# Mutating a nanobody against a DUF6916 protein

The target is a DUF6916 domain-containing protein from Rhodospirillales, possibly one domain of it: MQRVEYTYFAPFVNSTFTAHHADIDVEMDLIQVAKRNLKRNVHLRENPFTLVFRSALKVILPQGMYRMATTGFEPQMIFITAVGADADGIIYHAVFD

The starting binder is a nanobody, numbered sequentially rather than by an antibody scheme: QVQLVESGGGSVQAGGSLRLSCAASGNTSDIEVMGWFRQAPGKEREGVAALDREDGITYYADSVKGRFTVSLDNAKNTVYLQMNSLKPEDTALYYCAAKAFVPTDDDDEEILTSYWGQGTQVTVSA

The target's site includes a helix bearing Tyr6, Ala10, Pro11 and Phe12, the adjoining Val13 and Asn14, and a strand from Gln32 to Arg36, followed by Asn37. The binder's CDR3 loop pairs with that strand, while CDR1 and CDR2 meet the helix.

Structures and effects alike are computational: a prediction, not an experiment, settles each outcome. Every round mutates the parent, the best design so far, and is compared with it.

## The helix face and the CDR3 strand

Round 1. What does leucine in place of Ala50 do? This CDR2 alanine only grazes the target's Pro11.

Result: The mutation is predicted to be strongly deleterious. Leucine packs on Pro11, but binder Asp62 loses its backbone hydrogen bond to the target's Thr71. The extra bulk may push the binder out of position.

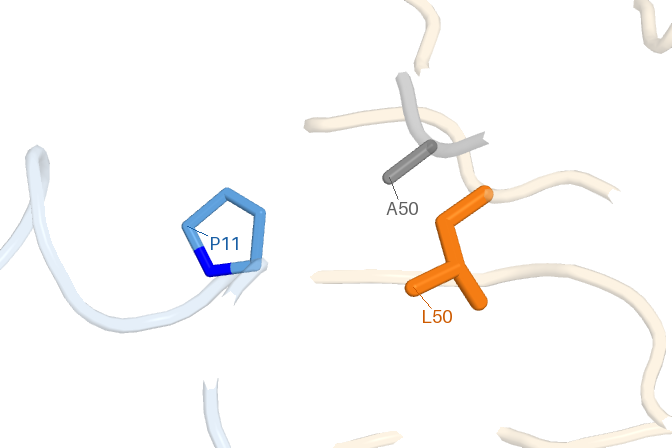
Leucine in place of Ala50 beside target Pro11, with the old side chain gray, the new one orange and the target blue. Only one of the repeated predictions is pictured each time, with dashes for its possible hydrogen bonds; the text counts only contacts that most of the models share.

Round 2. How does CDR3 fare with threonine in place of Asp108 and valine in place of Glu109? Asp108 bonds backbone to backbone with the target's Asn37, and Glu109 brushes its Ala34, Lys35 and Arg36.

Result: The pair is predicted to diminish binding sharply, and no reliable pose emerges. Removing two acids near a basic stretch might matter, but there are no contacts to confirm it.

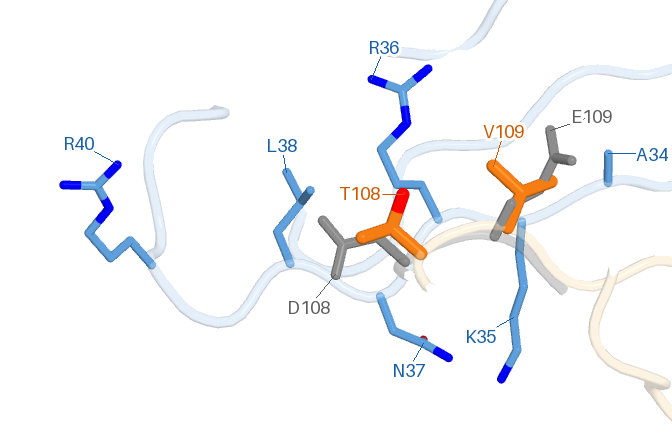
Threonine at 108 and valine at 109, with target Ala34 through Leu38 and Arg40.

Round 3. What follows from threonine in place of Ser114? This CDR3 serine hydrogen-bonds to the target's Asn14.

Result: The change is predicted to be beneficial, and Thr114 joins the parent. The hydrogen bond persists, and binder Glu109 now packs on the target's Ala34. Threonine keeps the hydroxyl, and its branching may steady the extended backbone.

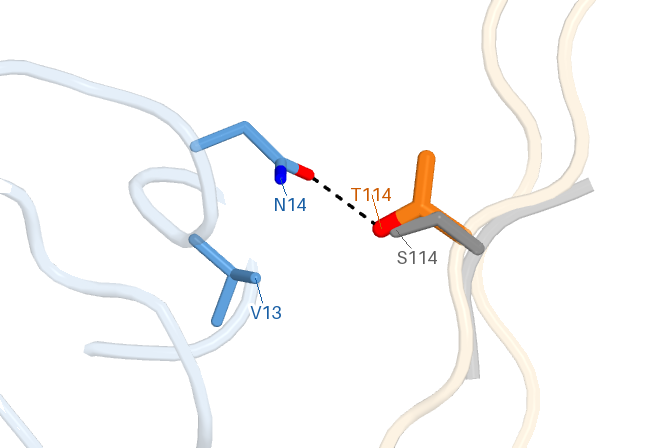
Threonine in place of Ser114, with target Val13 and Asn14.

Round 4. What about leucine in place of Asp52 with valine in place of Ile111? Asp52 in CDR2 hardly reaches the target's Thr7, while Ile111 in CDR3 rests on its Gln32 and Ala34.

Result: Together they are predicted to boost binding, and both are carried forward. Leu52 packs on Pro11 and Val111 keeps isoleucine's partners, though binder Glu109 leaves Ala34. Leucine plausibly suits the nonpolar proline ring better than an acid does, but neither mutation can be credited alone.

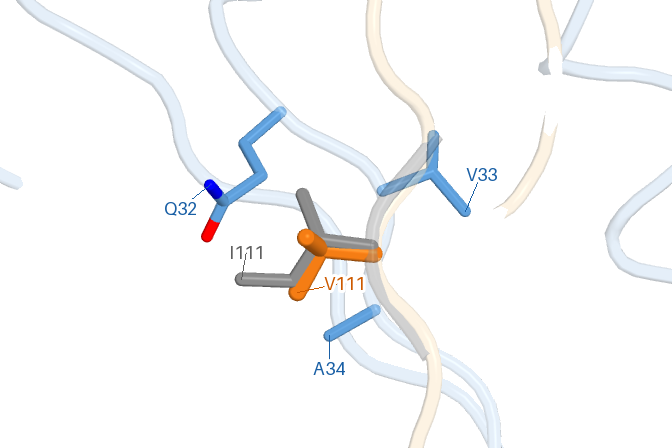
Valine in place of Ile111, with target Gln32, Val33 and Ala34.

## The strand pairing and CDR2

Round 5. What happens with lysine in place of Arg53 and isoleucine in place of Glu109? Arg53 in CDR2 has no lasting target contact, and Glu109 skims the target's Ala34 to Arg36.

Result: The pair is predicted to be neutral, so the parent stands. Lys53 stays unengaged and Ile109 packs on Arg36. Binder Asp106 loses its salt bridge to that arginine, and binder Phe101 leaves the target's Val33. Gains and losses may cancel.

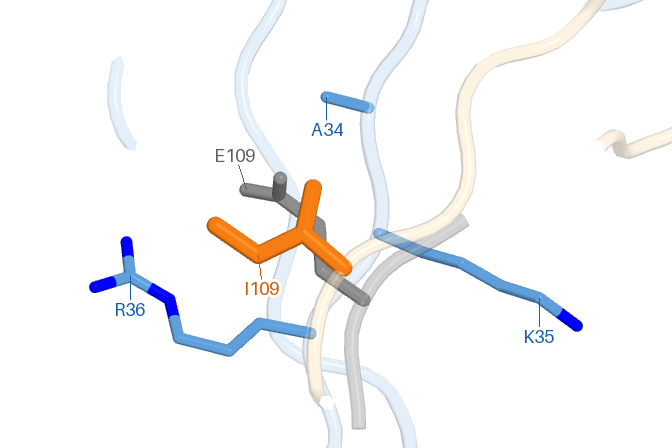
Isoleucine in place of Glu109, with target Ala34, Lys35 and Arg36.

Round 6. What comes of isoleucine in place of Val111 and aspartate in place of Leu112? Val111 contacts the target's Gln32 and Ala34. Leu112 packs on its Ala10 and Val13 and pairs with its Val33 backbone.

Result: This combination is predicted to be highly deleterious. Ile111 keeps the same partners, and Asp112 retains the backbone pairing but trades Ala10 for Gln32. Binder Lys99 loses its hydrogen bonds to the target's Ala10 and Pro11, although binder Glu32 gains one to Tyr6. Since the starting design accommodates Ile111, the likelier cause is a charge on a nonpolar patch.

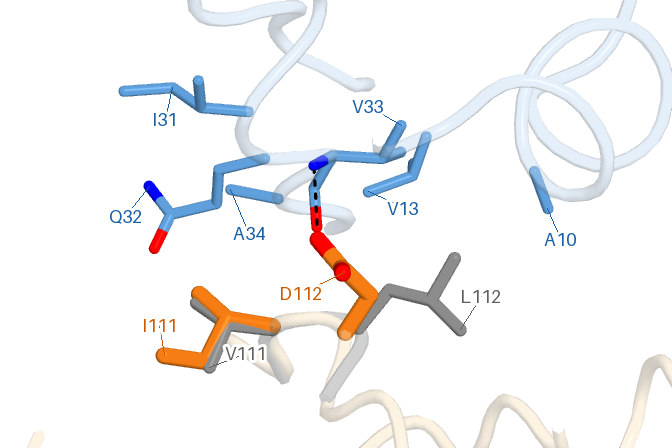
Aspartate at 112 and isoleucine at 111, with target Ala10, Val13 and Ile31 through Ala34.

Round 7. Does threonine in place of Ile57 matter? This CDR2 residue makes no consistent contact with the target.

Result: Predicted binding is essentially unchanged, and the parent stays. Threonine is equally detached, while binder Leu52 shifts from the target's Pro11 to Thr7. Position 57 probably lies outside the interface.

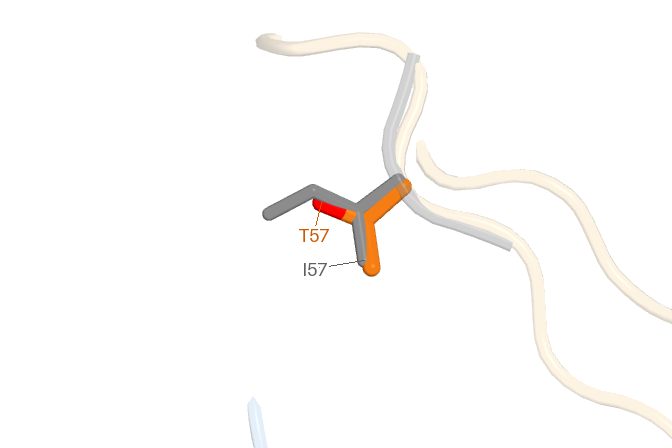
Threonine in place of Ile57, with no target residue near enough to draw.

## Around Pro11 and Asn14

Round 8. What is the effect of proline in place of Tyr59 and arginine in place of Thr114? Tyr59 in CDR2 lies against the target's Pro11 and Phe12, and Thr114 hydrogen-bonds to its Asn14.

Result: The mutations are predicted to be severely deleterious, leaving the binder's placement uncertain. Proline removes an aromatic surface and may distort the binder's strand, while arginine replaces a compact hydroxyl with a long, charged chain. Either could be responsible.

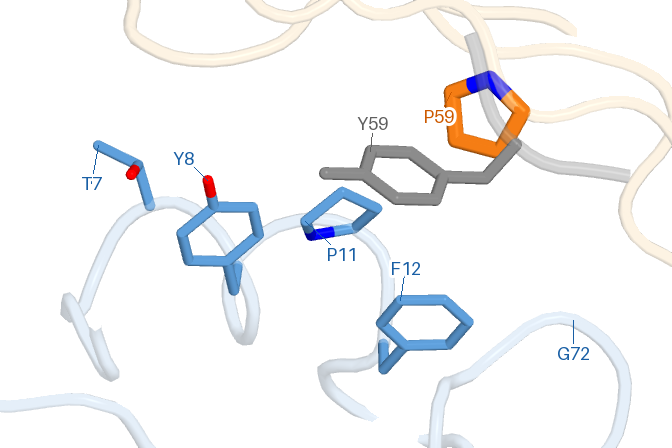
Proline in place of Tyr59, with target Thr7, Tyr8, Pro11, Phe12 and Gly72.

Round 9. How do tyrosine in place of Lys99 and methionine in place of Val111 compare? Lys99 in CDR3 hydrogen-bonds to the backbone of the target's Ala10, Pro11 and Val13, and Val111 touches its Gln32 and Ala34.

Result: The exchange is predicted to be neutral and is not kept. Tyr99 packs on all three of lysine's partners and hydrogen-bonds to the Val13 backbone and Asn14. Met111 keeps valine's contacts. Ring packing may compensate for the lost bonds at the helix end.

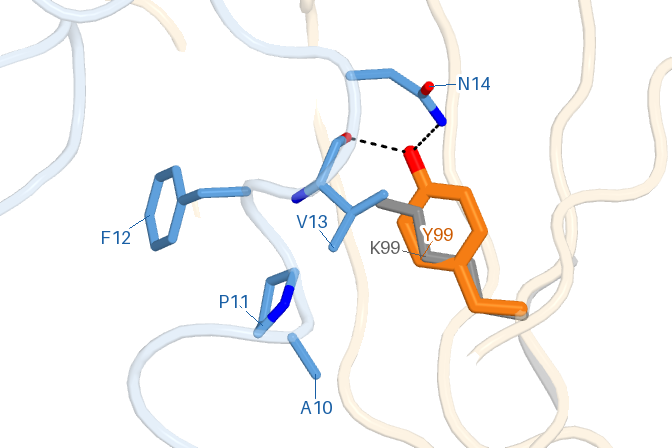
Tyrosine in place of Lys99, with target Ala10 through Asn14.

Round 10. What does arginine in place of Asp105 change? This CDR3 acid has no regular partner on the target.

Result: Reversing the charge is predicted to be neutral, and the parent is retained. Arginine finds no partner either, suggesting that the position faces solvent.

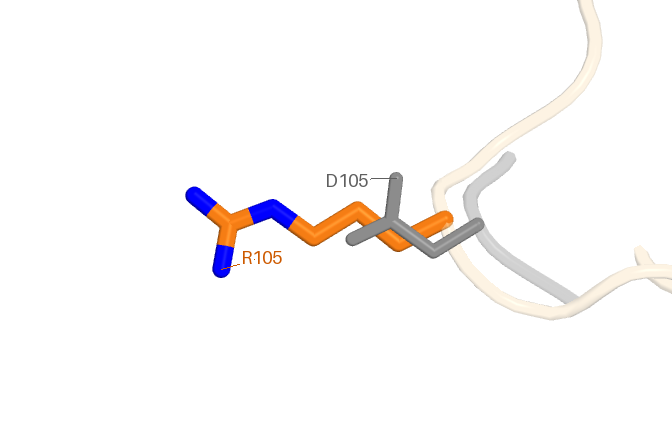
Arginine in place of Asp105, with no target residue in drawing range.

Round 11. What if the binder has tyrosine in place of both Glu32 and Ala50? Glu32 in CDR1 grazes the target's Tyr6, and Ala50 grazes its Pro11.

Result: The two are predicted to diminish binding greatly. Yet binder Tyr32 packs on the target's Ala10, and Tyr50 packs on its Pro11 and Phe12 and hydrogen-bonds to Ser15. These added contacts do not explain the loss. Round 1 suggests crowding at position 50, though Tyr32 may contribute.

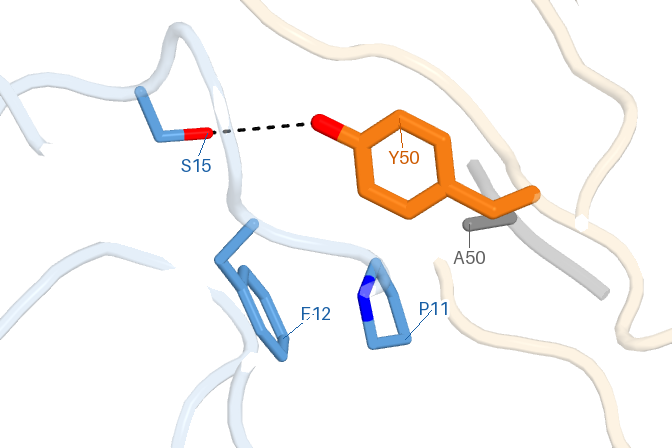
Tyrosine in place of Ala50, with target Pro11, Phe12 and Ser15.

## Along CDR3

Round 12. How does the binder respond to asparagine in place of Phe101 and proline in place of Leu112? Phe101 packs on the target's Tyr6, Val33 and Lys35. Leu112 covers its Ala10 and Val13 and pairs with its Val33 backbone.

Result: The predicted effect is strongly deleterious, with no dependable pose. Asparagine gives up a broad nonpolar surface, and proline lacks the backbone NH used in strand pairing. Both may contribute.

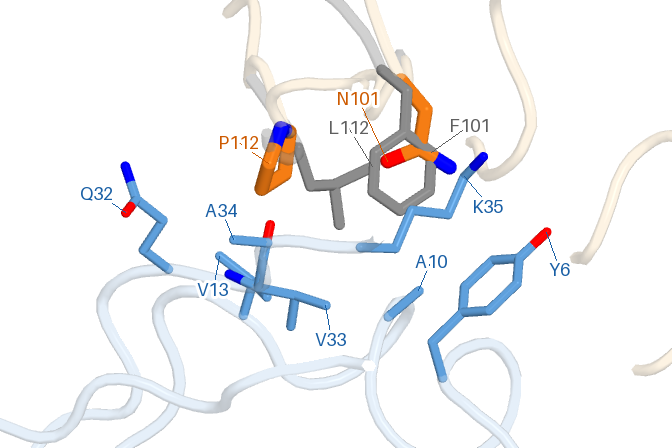
Proline at 112 and asparagine at 101, laid onto the parent's pose, with target Tyr6, Ala10, Val13 and Gln32 through Lys35.

Round 13. What about proline in place of Asp107? This aspartate holds no stable contact with the target.

Result: The mutation is predicted to be neutral and is set aside. Proline also stays clear, while binder Glu32 gains a hydrogen bond to the target's Tyr6. This part of the loop apparently accepts a constrained backbone.

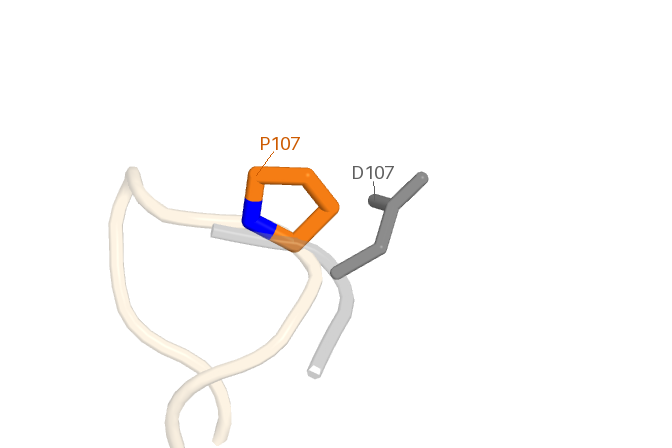
Proline in place of Asp107, with no target residue close by.

Round 14. What does tyrosine in place of both Asp107 and Asp108 do? The first has no steady partner, and the second bonds through its backbone to the target's Asn37.

Result: Binding is predicted to stay about level, so the parent remains. Tyr107 is unengaged and Tyr108 keeps the backbone bond, which needs no particular side chain. Binder Glu110 loses its hydrogen bond to Asn37, while binder Glu109 and Leu112 gain packing on the target's Ala34 and Val33. With round 5, this shows tolerance at both 108 and 109, leaving round 2 unexplained.

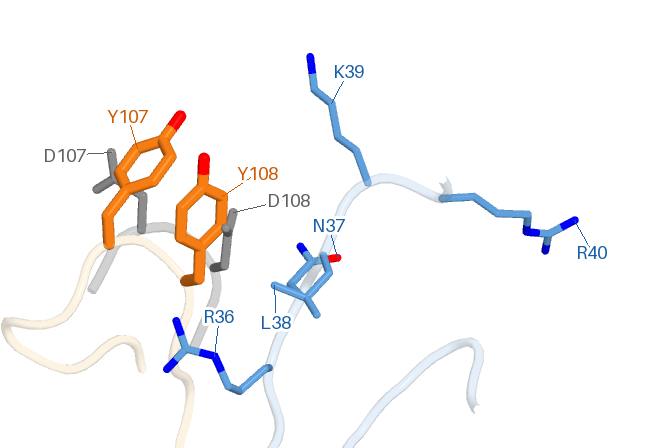
Tyrosines at 107 and 108, with target Arg36 through Arg40.

## The helix and its nonpolar neighbors

Round 15. What follows from phenylalanine in place of Leu52 and leucine in place of Tyr59? Both CDR2 residues pack on the target's Pro11, and Tyr59 also meets its Phe12.

Result: The pair is predicted to diminish binding drastically, and the model cannot place the binder with confidence. Both replacements are hydrophobic, so shape probably matters here, though their effects cannot be separated.

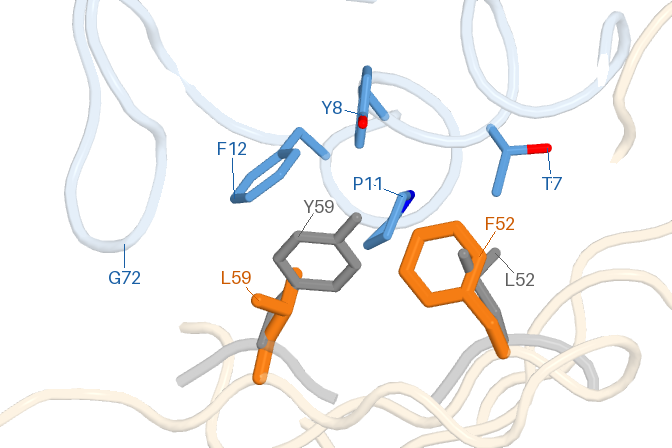
Leucine at 59 and phenylalanine at 52, with target Thr7, Tyr8, Pro11, Phe12 and Gly72.

Round 16. What does arginine in place of Leu112 do? The leucine sits on the target's Ala10 and Val13 and bonds to its Val33 backbone.

Result: This single mutation is predicted to be severely deleterious, and no convincing pose forms. Alongside the aspartate and proline variants, it suggests that this spot needs a nonpolar side chain on a backbone able to pair.

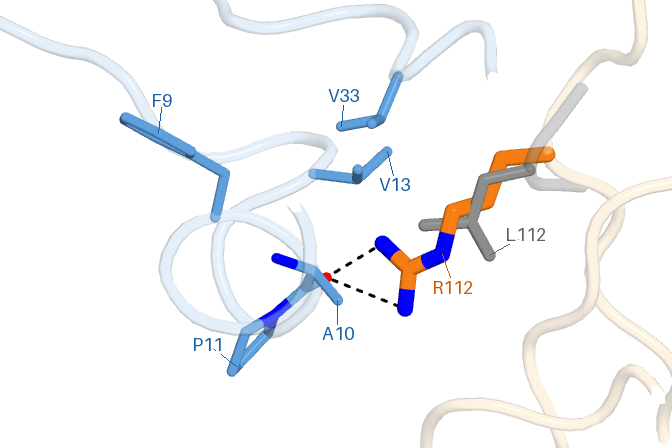
Arginine in place of Leu112, with target Phe9, Ala10, Pro11, Val13 and Val33.

Round 17. How does asparagine in place of binder Glu32 fare? The glutamate only brushes the target's Tyr6.

Result: The change is predicted to be neutral and is not adopted. Asparagine makes no lasting contact, so the glutamate's touch probably contributes little.

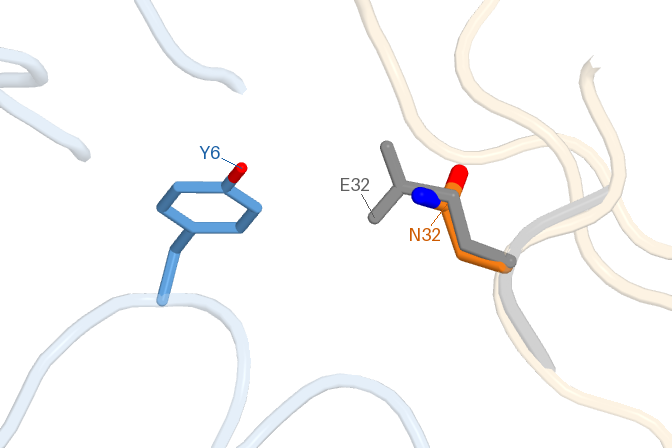
Asparagine in place of binder Glu32, with target Tyr6.

Round 18. What happens with tyrosine in place of Phe101 and asparagine in place of Asp108? Phe101 contacts the target's Tyr6, Val33 and Lys35, and Asp108 pairs with its Asn37 backbone.

Result: The combination is predicted to be deleterious. Both positions keep their contacts, and binder Glu109 gains packing on the target's Ala34, so the contacts offer no explanation. Because 108 accepts tyrosine in round 14, the added hydroxyl at 101 is a tentative suspect.

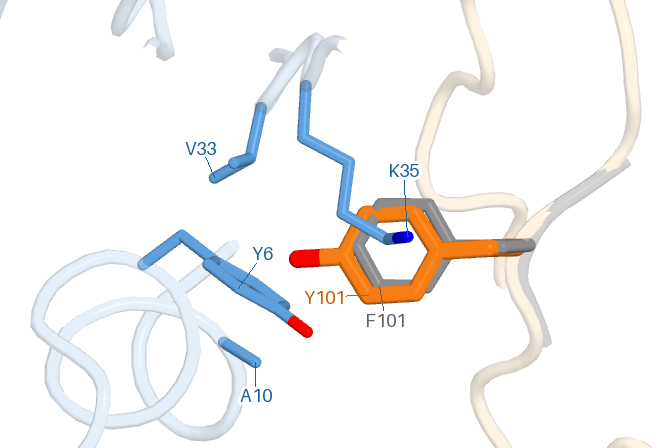
Tyrosine in place of Phe101, with target Tyr6, Ala10, Val33 and Lys35.

## The whole interface

The best design is the parent from round 4, carrying Leu52, Val111 and Thr114: QVQLVESGGGSVQAGGSLRLSCAASGNTSDIEVMGWFRQAPGKEREGVAALLREDGITYYADSVKGRFTVSLDNAKNTVYLQMNSLKPEDTALYYCAAKAFVPTDDDDEEVLTTYWGQGTQVTVSA

It is predicted to bind better than the starting design, with moderate confidence in the modelled interface.

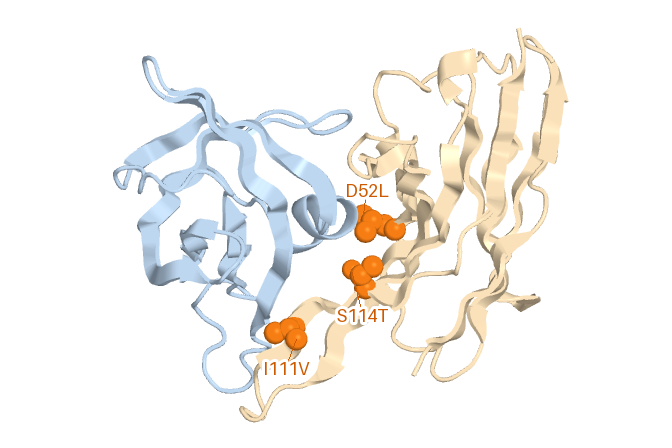
The final complex, with the target pale blue, the binder pale orange and the mutated side chains as orange spheres.

The predictions favor a CDR3 that pairs with the target's backbone at Val33, Lys35 and Asn37, with leucine at binder position 112 covering the target's Ala10 and Val13. They favor threonine at 114 for the target's Asn14, and a small residue at 50 beside its Pro11. Binder Leu52, Tyr59 and Phe101 appear worth keeping for their fit against the helix, although they are only tested in paired mutations.

At 99, lysine or tyrosine can engage the helix end, and 111 accepts several medium-sized nonpolar residues. Binder Asp106 and Glu110 complement the target's Arg36 and Lys35, while binder positions 53, 57, 105 and 107 tolerate the changes tried. The predictions argue against charge at 112, bulk at 50 and proline at 59 or 112, and against assuming that extra contacts make a better binder.